Mutations in a helical minibinder against a PilZ domain protein

A binder for this site on a PilZ domain-containing protein from Methylobacterium has to cope with mixed chemistry. Exposed hydrophobic side chains lie across beta strands, with arginines and loops around them, so covering the nonpolar surface also means accommodating positive charge. All the structures and binding outcomes here came from computation, and none was measured.

Target sequence: MDEPSTATQTRLILPAICWNRYRADFYAVTADLSVTGLRFRSSVVPSPGEALSCSIRHAGSLEALVIEGGKEHFVARVIRAEAPLPVIVRRMLDLASEQNGGEVPQRVHPRFVPDRPDILVTMSCGTRIPGRLINVSASGAALRVDIPLEPGTRITLGQTPATVARCFEDGIGAAFLQTLSAGELGPHVTL

Starting sequence of the 64-residue binder: MSKKEKKRAKLLAKLAELEAEKKELEGEIAQMEKEGKTGEKLYRENREDLVEAEGEIEYVKEQL

A model of the two together, with the target as the first chain:
Amino acid sequence: MDEPSTATQTRLILPAICWNRYRADFYAVTADLSVTGLRFRSSVVPSPGEALSCSIRHAGSLEALVIEGGKEHFVARVIRAEAPLPVIVRRMLDLASEQNGGEVPQRVHPRFVPDRPDILVTMSCGTRIPGRLINVSASGAALRVDIPLEPGTRITLGQTPATVARCFEDGIGAAFLQTLSAGELGPHVTL
Amino acid sequence: MSKKEKKRAKLLAKLAELEAEKKELEGEIAQMEKEGKTGEKLYRENREDLVEAEGEIEYVKEQL
């Protein structure tokens, strides 16, 4: 087997937010991990020698030193993290293994904005409240509601049973109990 | 179809899926921006999903 060694580079695609005291926050995405560091894709390219704070999805918060940059990418070496560096590197390698082995959940279902976003949300008690769909996929929906709902709460979106999966300030993400078929999906979707 | 052609076809199909996902995320983000919801957790999640999709797109393009 003639793969690039893990000492060379390992595919790792994680979204990140980067900043320091001289720069406003900017979004980036990792591309790979090697012994020299993490490579990021970003429209903002910091200079070699710059230290960045990074919040990397699933990997946590860390500080990295930029060692090189190019067109819409840069490489940075992790210099501090919430845990010892070998632990953080191990965590990132584990994430890469899961991602490359197909075990890390990936978004396989497109999301779309429904033509008719207004919907009734029915609670288990029978109470109905108005909601406004933000997007719908085969597996779930994001929507605005005026009352707080806790993750794990069973609800019905229109006619579609779901469980609250996540919450934000004035809305929720809900997972359908039964995945919608391809024929049910599109801007015309009726839940 | 040759092995090379099958691999390329699979990559192009994946790219089409990712571009559709990107377009939908851009619409979701634009709607939230229109409604003034850029300080919400869902907005950050959508932005992070977008940059992830963009990273996946670039990875697939490198393989073509």
């Amino acid at each position: 087997m003639d793969e690039p060694s893990t000492a060379t580079q390992t595919r790792l695609i994680l979204p990140a937010i980067c900043w320091n005291r001289y720069r406003a926050d900017f979004y980036a995405v990792t591309a790979d991990l090697s012994v020299t560091g993490l490579r990021f894709r970003s429209s903002v390219v910091p200079s070699p020698g710059e230290a960045l704070s990074c919040s990397i999805r699933h990997a946590g918060s860390l500080e990295a030193l930029v060692i090189e940059g190019g067109k819409e990418h840069f490489v940075a070496r992790v210099i501090r993290a919430e845990a010892p560096l070998p632990v953080i590197v191990r965590r990132m390698l584990d994430l890469a293994s899961e991602q490359n082995g197909g075990e890390v959940p990936q978004r396989v279902h497109p999301r779309f904005v429904p033509d008719r976003p207004d919907i009734l949300v029915t609670m288990s008690c029978g109470t109905r409240i108005p909601g406004r769909l933000i997007n719908v996929s085969a597996s779930g929906a994001a929507l605005r509601v005026d009352i707080p709902l806790e993750p794990g709460t069973r609800i019905t979106l229109g006619q579609t049973p779901a469980t609250v999966a996540r919450c934000f300030e004035d809305g929720i993400g809900a997972a359908f109990l039964q995945t919608l078929s391809a024929g049910e999906l599109g801007p015309h979707v009726t839940l | 179809m040759s092995k090379k052609e099958k691999k390329r076809a699979k990559l192009l199909a994946k790219l089409a899926e990712l571009e559709a996902e990107k377009k939908e995320l851009e619409g979701e983000i634009a709607q939230m921006e229109k409604e003034g919801k850029t300080g919400e957790k869902l907005y950050r999640e959508n932005r992070e999903d977008l940059v992830e999709a963009e990273g996946e797109i670039e990875y697939v393009k490198e393989q073509l």

In the starting model, the binder's second helix lay across the target's strands, while the first reached target R107 through E21. Each variant was made from, and compared with, the best design so far, called the parent.

E28K reversed a charge on the binder's first helix, where the glutamate had no steady contact with the target. Predicted affinity was far lower. The variant had no reliable pose, and the contacts do not explain the loss, although extra positive charge may be unwelcome near an arginine-rich surface.

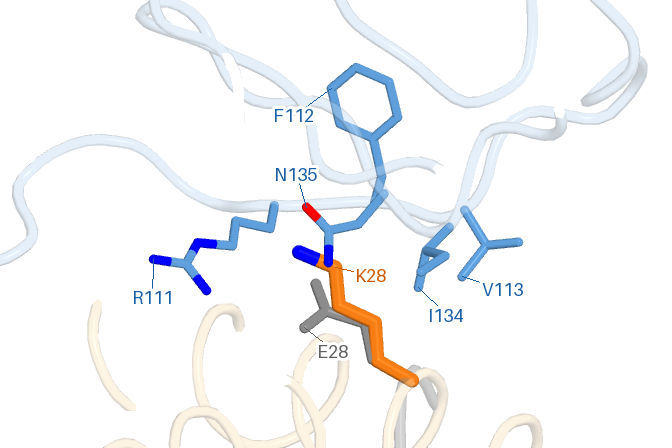
E28K overlaid on the parent's pose, with the old side chain gray, the new one orange, and target residues including R111, F112 and I134 blue. Throughout, dashed lines are the polar contacts of just the one model drawn; the text counts only contacts that most of the models share.

G55I put a branched side chain on the second helix, where glycine had only grazed target I13 and V29. The modelled interface deteriorated severely, and the binder could not be placed with confidence. Probably the helix lay too close to the strands to leave room for isoleucine.

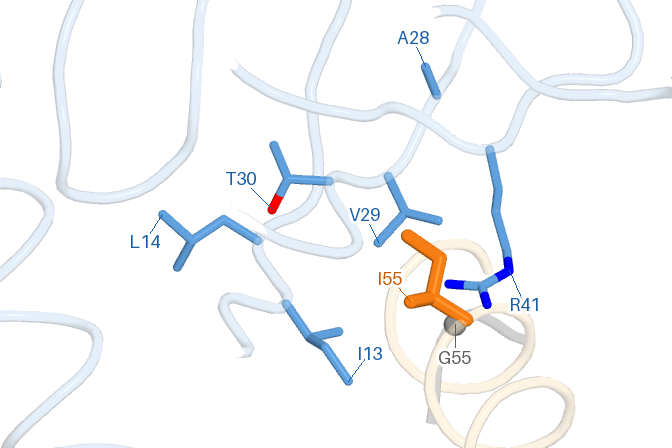
G55I overlaid on the parent's pose, near target I13, V29 and T30.

Binder R47 rested against target Y27, and R47M exchanged it for a long, uncharged side chain. Predicted affinity fell sharply. No convincing pose remained, suggesting that nonpolar contact could not replace arginine, whose flat, charged tip can stack on an aromatic ring.

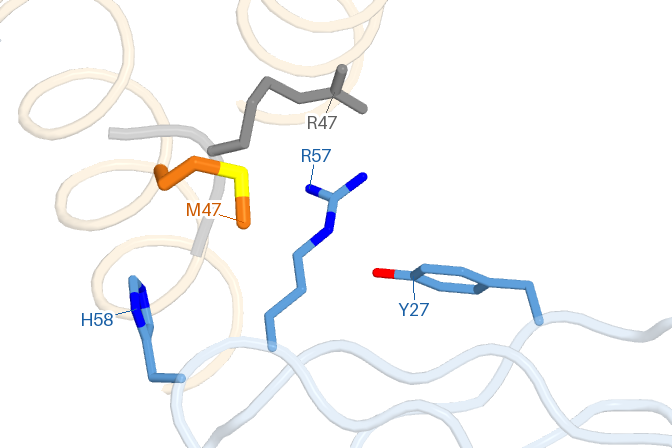
R47M with target Y27, R57 and H58.

E62Q neutralized the binder glutamate that formed a salt bridge with target R41. The result was a much lower predicted affinity and an uncertain pose. Glutamine is nearly the same shape as glutamate, so the charge was probably what mattered.

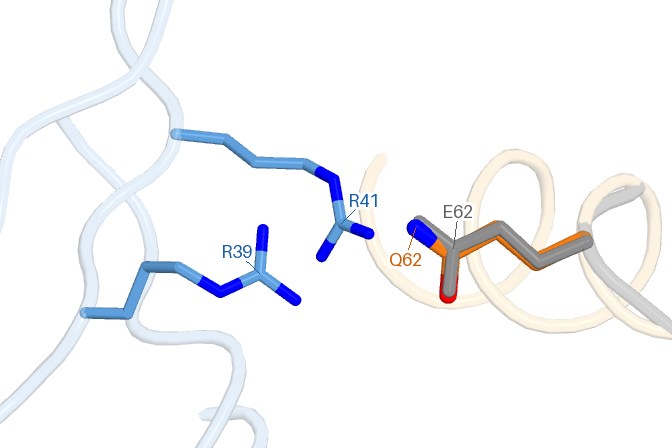
E62Q on the parent's pose, beside target R39 and R41.

R44L replaced a binder arginine that lay against target I17 and hydrogen-bonded to S55. The modelled interface deteriorated badly, leaving no dependable pose. Leucine might suit I17, but it lacks arginine's reach and hydrogen bonding, and either could have been needed.

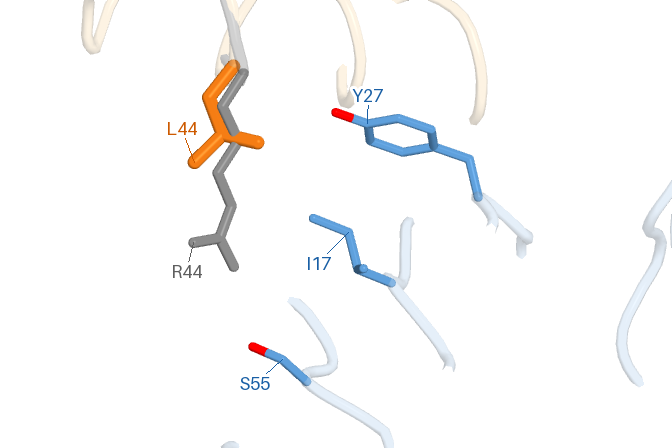
R44L on the parent's pose, with target I17, Y27 and S55.

R47Q offered target Y27 a neutral amide in place of the binder arginine packed against it. Predicted affinity was lower, though the drop was smaller than with methionine. The pose was again unresolved, and both results fit a preference for arginine's charge or shape beside this ring.

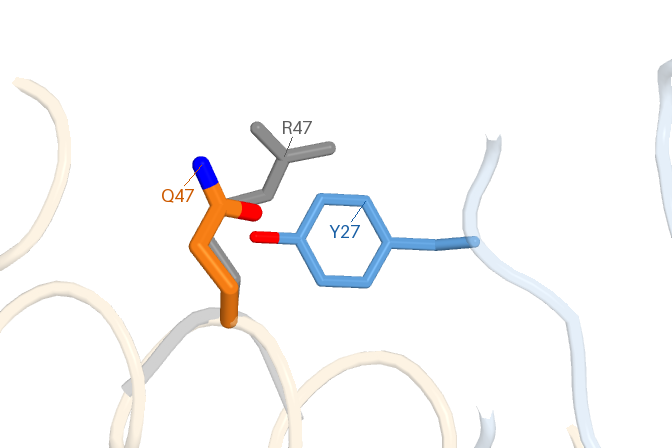
R47Q on the parent's pose, next to target Y27.

D49E lengthened the binder aspartate that formed a salt bridge with target R57. This lowered predicted affinity, and no clear binding arrangement emerged. Since the charge was preserved, the position of the carboxylate seems to have counted. The starting design was still the parent.

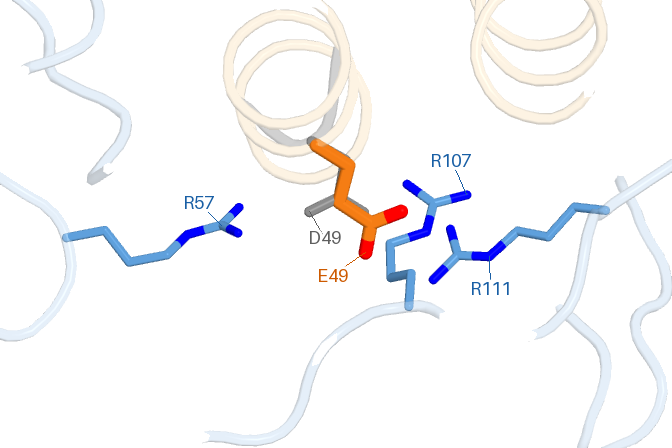
D49E on the parent's pose, with target R57, R107 and R111.

E45N put a shorter, neutral residue at a binder position that made a backbone hydrogen bond with target R57. Predicted affinity was far higher, and this variant became the parent. N45 hardly touched R57, but the binder shifted, bringing its L11 onto target V104 and its V51 onto target A28. The benefit may have come from this new seating, since the asparagine itself made so little contact.

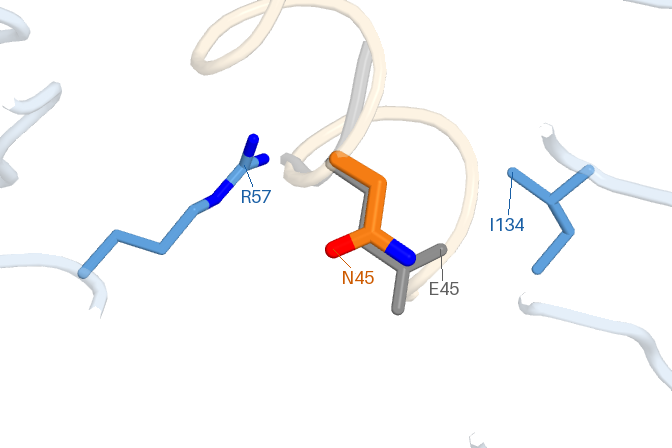
E45N with target R57 and I134, the old binder overlaid on the new pose.

In the new parent, binder E48 lay across target P15, I17 and Y27 and paired with R57, and E48A cut it back to a methyl group. The modelled interface deteriorated greatly, with no trustworthy pose. Alanine presumably gave up both the packing of the glutamate's stem and the salt bridge at its tip.

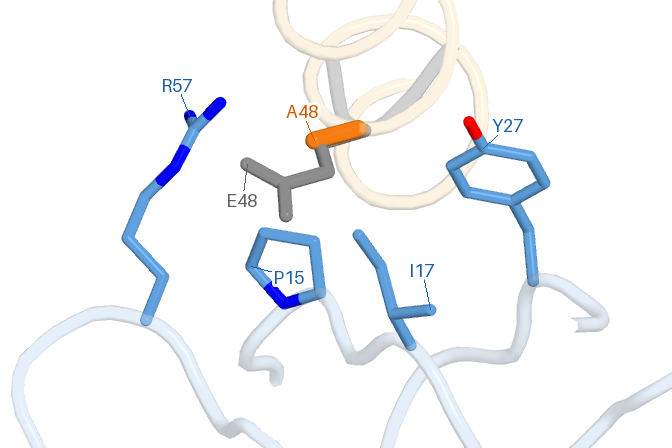
E48A on the parent's pose, with target P15, I17, Y27 and R57.

E48G removed that same side chain altogether. Predicted affinity was again far lower, and the pose was undefined. Glycine can weaken a helix, but helix-friendly alanine had also fared badly, so lost contacts are the simpler explanation.

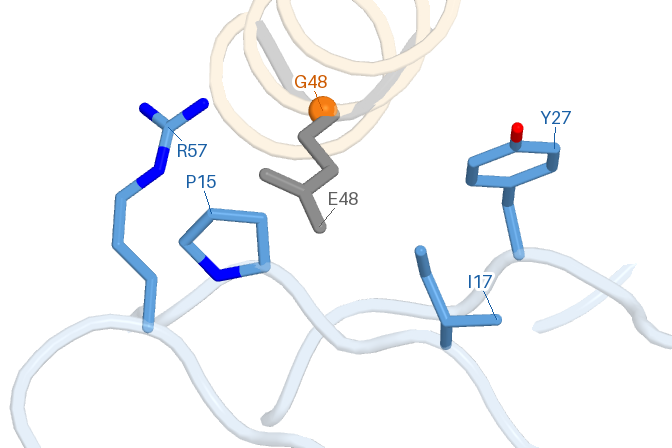
E48G on the parent's pose, with target P15, I17, Y27 and R57.

Binder E56 had begun in a salt bridge with target R11, but now packed against I13 and R107. E56M made it nonpolar. The modelled interface improved, and the mutation was carried forward with E45N. Methionine kept those packing partners and added target P105 and Q106. The pose shifted too, so that binder K10 met target E103, while binder K14 and Y59 hydrogen-bonded to target Q106 and N100, respectively. A flexible hydrophobic side chain probably fitted better between the strand and the loop.

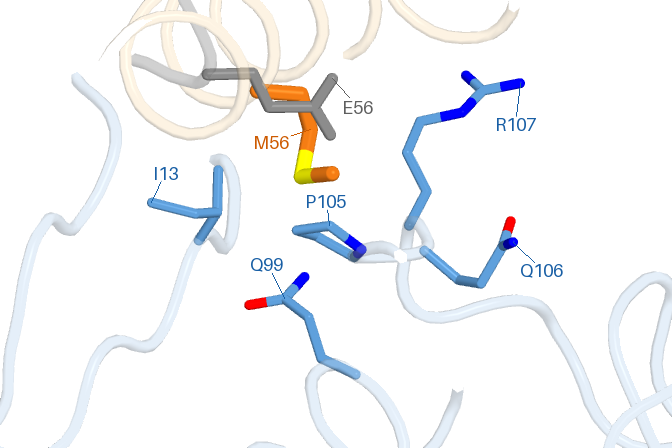
E56M among target I13, Q99, P105, Q106 and R107.

K7Q changed a first-helix lysine that only brushed target E103 and V104. Predicted affinity was essentially unchanged, and the parent was retained. The glutamine hydrogen-bonded to the backbone of E103, but a bond at the rim may gain little over one to water.

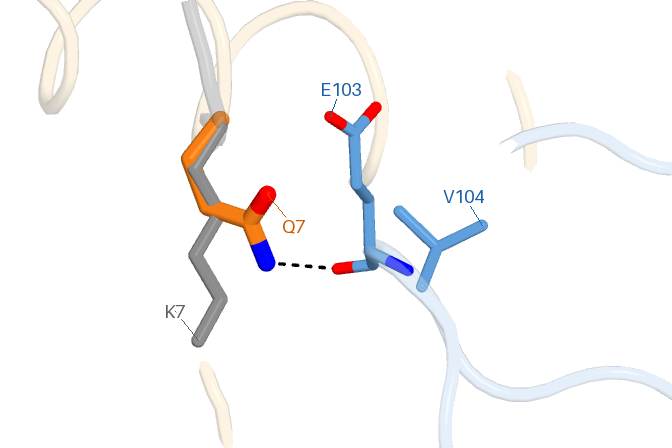
K7Q beside target E103 and V104.

L11G removed the binder leucine that leaned on target V104. There was little change in predicted affinity, and the mutation was not kept. Glycine scarcely reached V104, which suggests that this contact, although it appeared with E45N, contributed little in this parent.

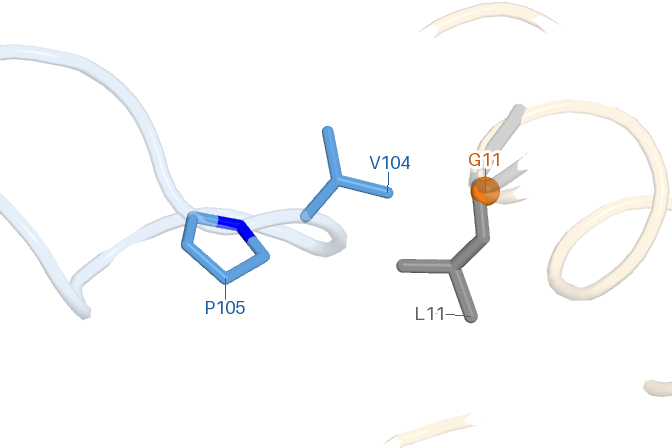
L11G with target V104 and P105.

D49V placed a branched hydrophobic residue where the binder's aspartate paired with target R57. Predicted affinity dropped steeply, and the binder had no settled placement. Valine cannot form the salt bridge, and together with D49E this points to a need for a short acidic side chain.

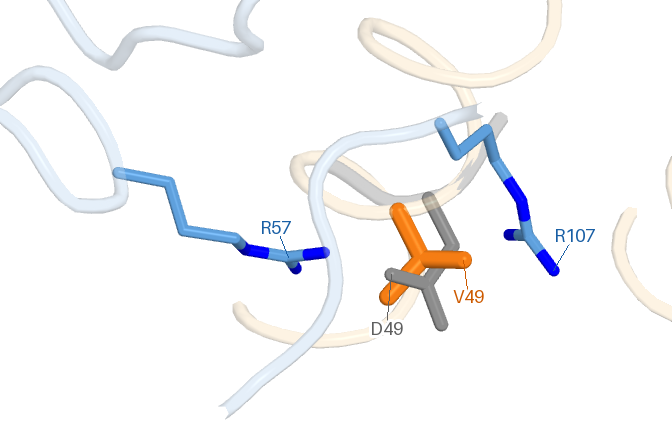
D49V on the parent's pose, near target R57 and R107.

E58K reversed the charge of a binder glutamate in marginal contact with target R41. The modelled interface neither improved nor deteriorated appreciably, so E58 stayed. The lysine packed against R41 despite their like charges, and perhaps contact and repulsion offset each other.

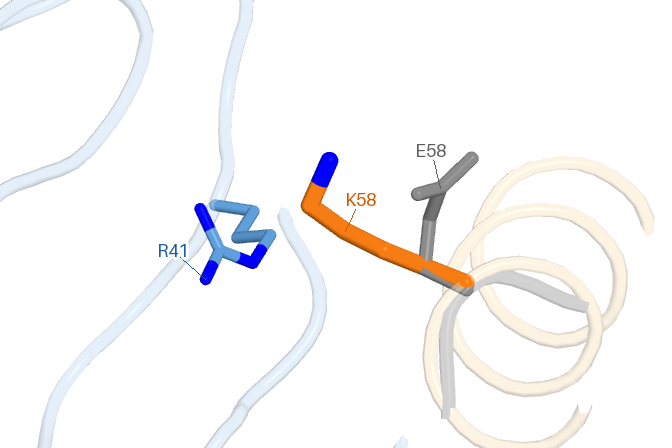
E58K next to target R41.

M56Q put a polar residue of similar length in place of the binder methionine nestled against target I13, P105, Q106 and R107. Predicted affinity was lower. Glutamine still packed on I13 and hydrogen-bonded to the Q106 backbone, but the packing on the loop disappeared, as did the contacts that binder K10, K14 and Y59 had gained with methionine. With glutamate and glutamine both ranking below methionine, this position appears to favor nonpolar packing.

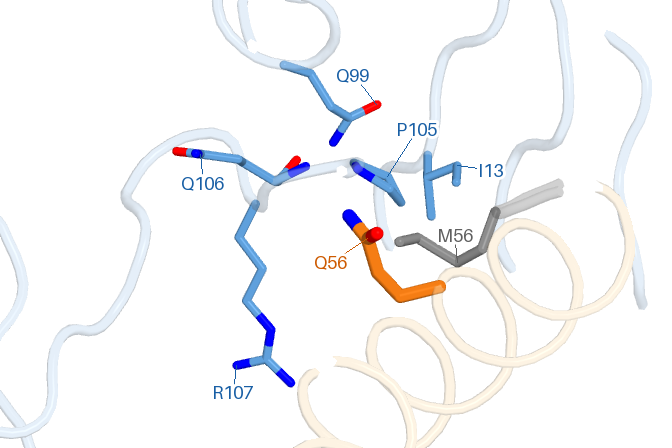
M56Q among target I13, Q99, P105, Q106 and R107.

The best design overall carried E45N and E56M, with a confidently modelled interface and a predicted affinity far higher than that of the start.

Its sequence: MSKKEKKRAKLLAKLAELEAEKKELEGEIAQMEKEGKTGEKLYRNNREDLVEAEGMIEYVKEQL

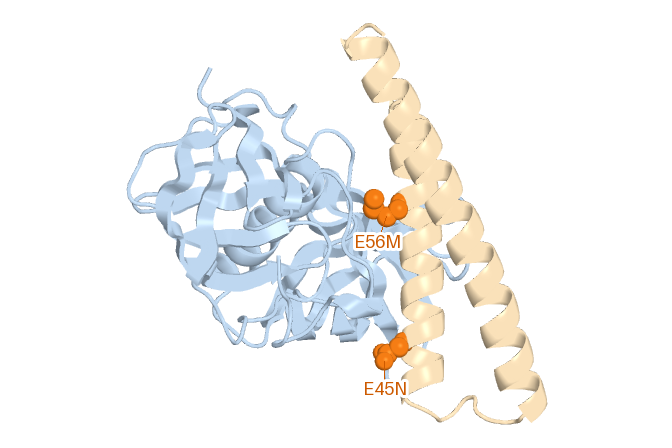
The whole final complex, with the target pale blue, the binder pale orange, and the side chains from E45N and E56M as orange spheres.

For this target, the predictions favor a helix lying close against the strands, with acidic side chains placed to meet the arginines. Binder E48 and the short D49 paired with target R57, and binder E62 with target R11 and R41. Arginine was preferred at binder positions 44 and 47, against target I17 and Y27. Binder V51, E52 and Y59 also sat in the interface, though no variant tested them. The predictions further favor asparagine over glutamate at binder position 45, and methionine at 56 to span target I13 and the P105 to R107 loop.

Binder positions 7, 11 and 58 tolerated the mutations tried. The changes to avoid, by these predictions, are adding bulk at G55, trimming E48, lengthening D49, removing the charge at 44, 47, 49 or 62, and putting a polar residue at 56 or a lysine at 28.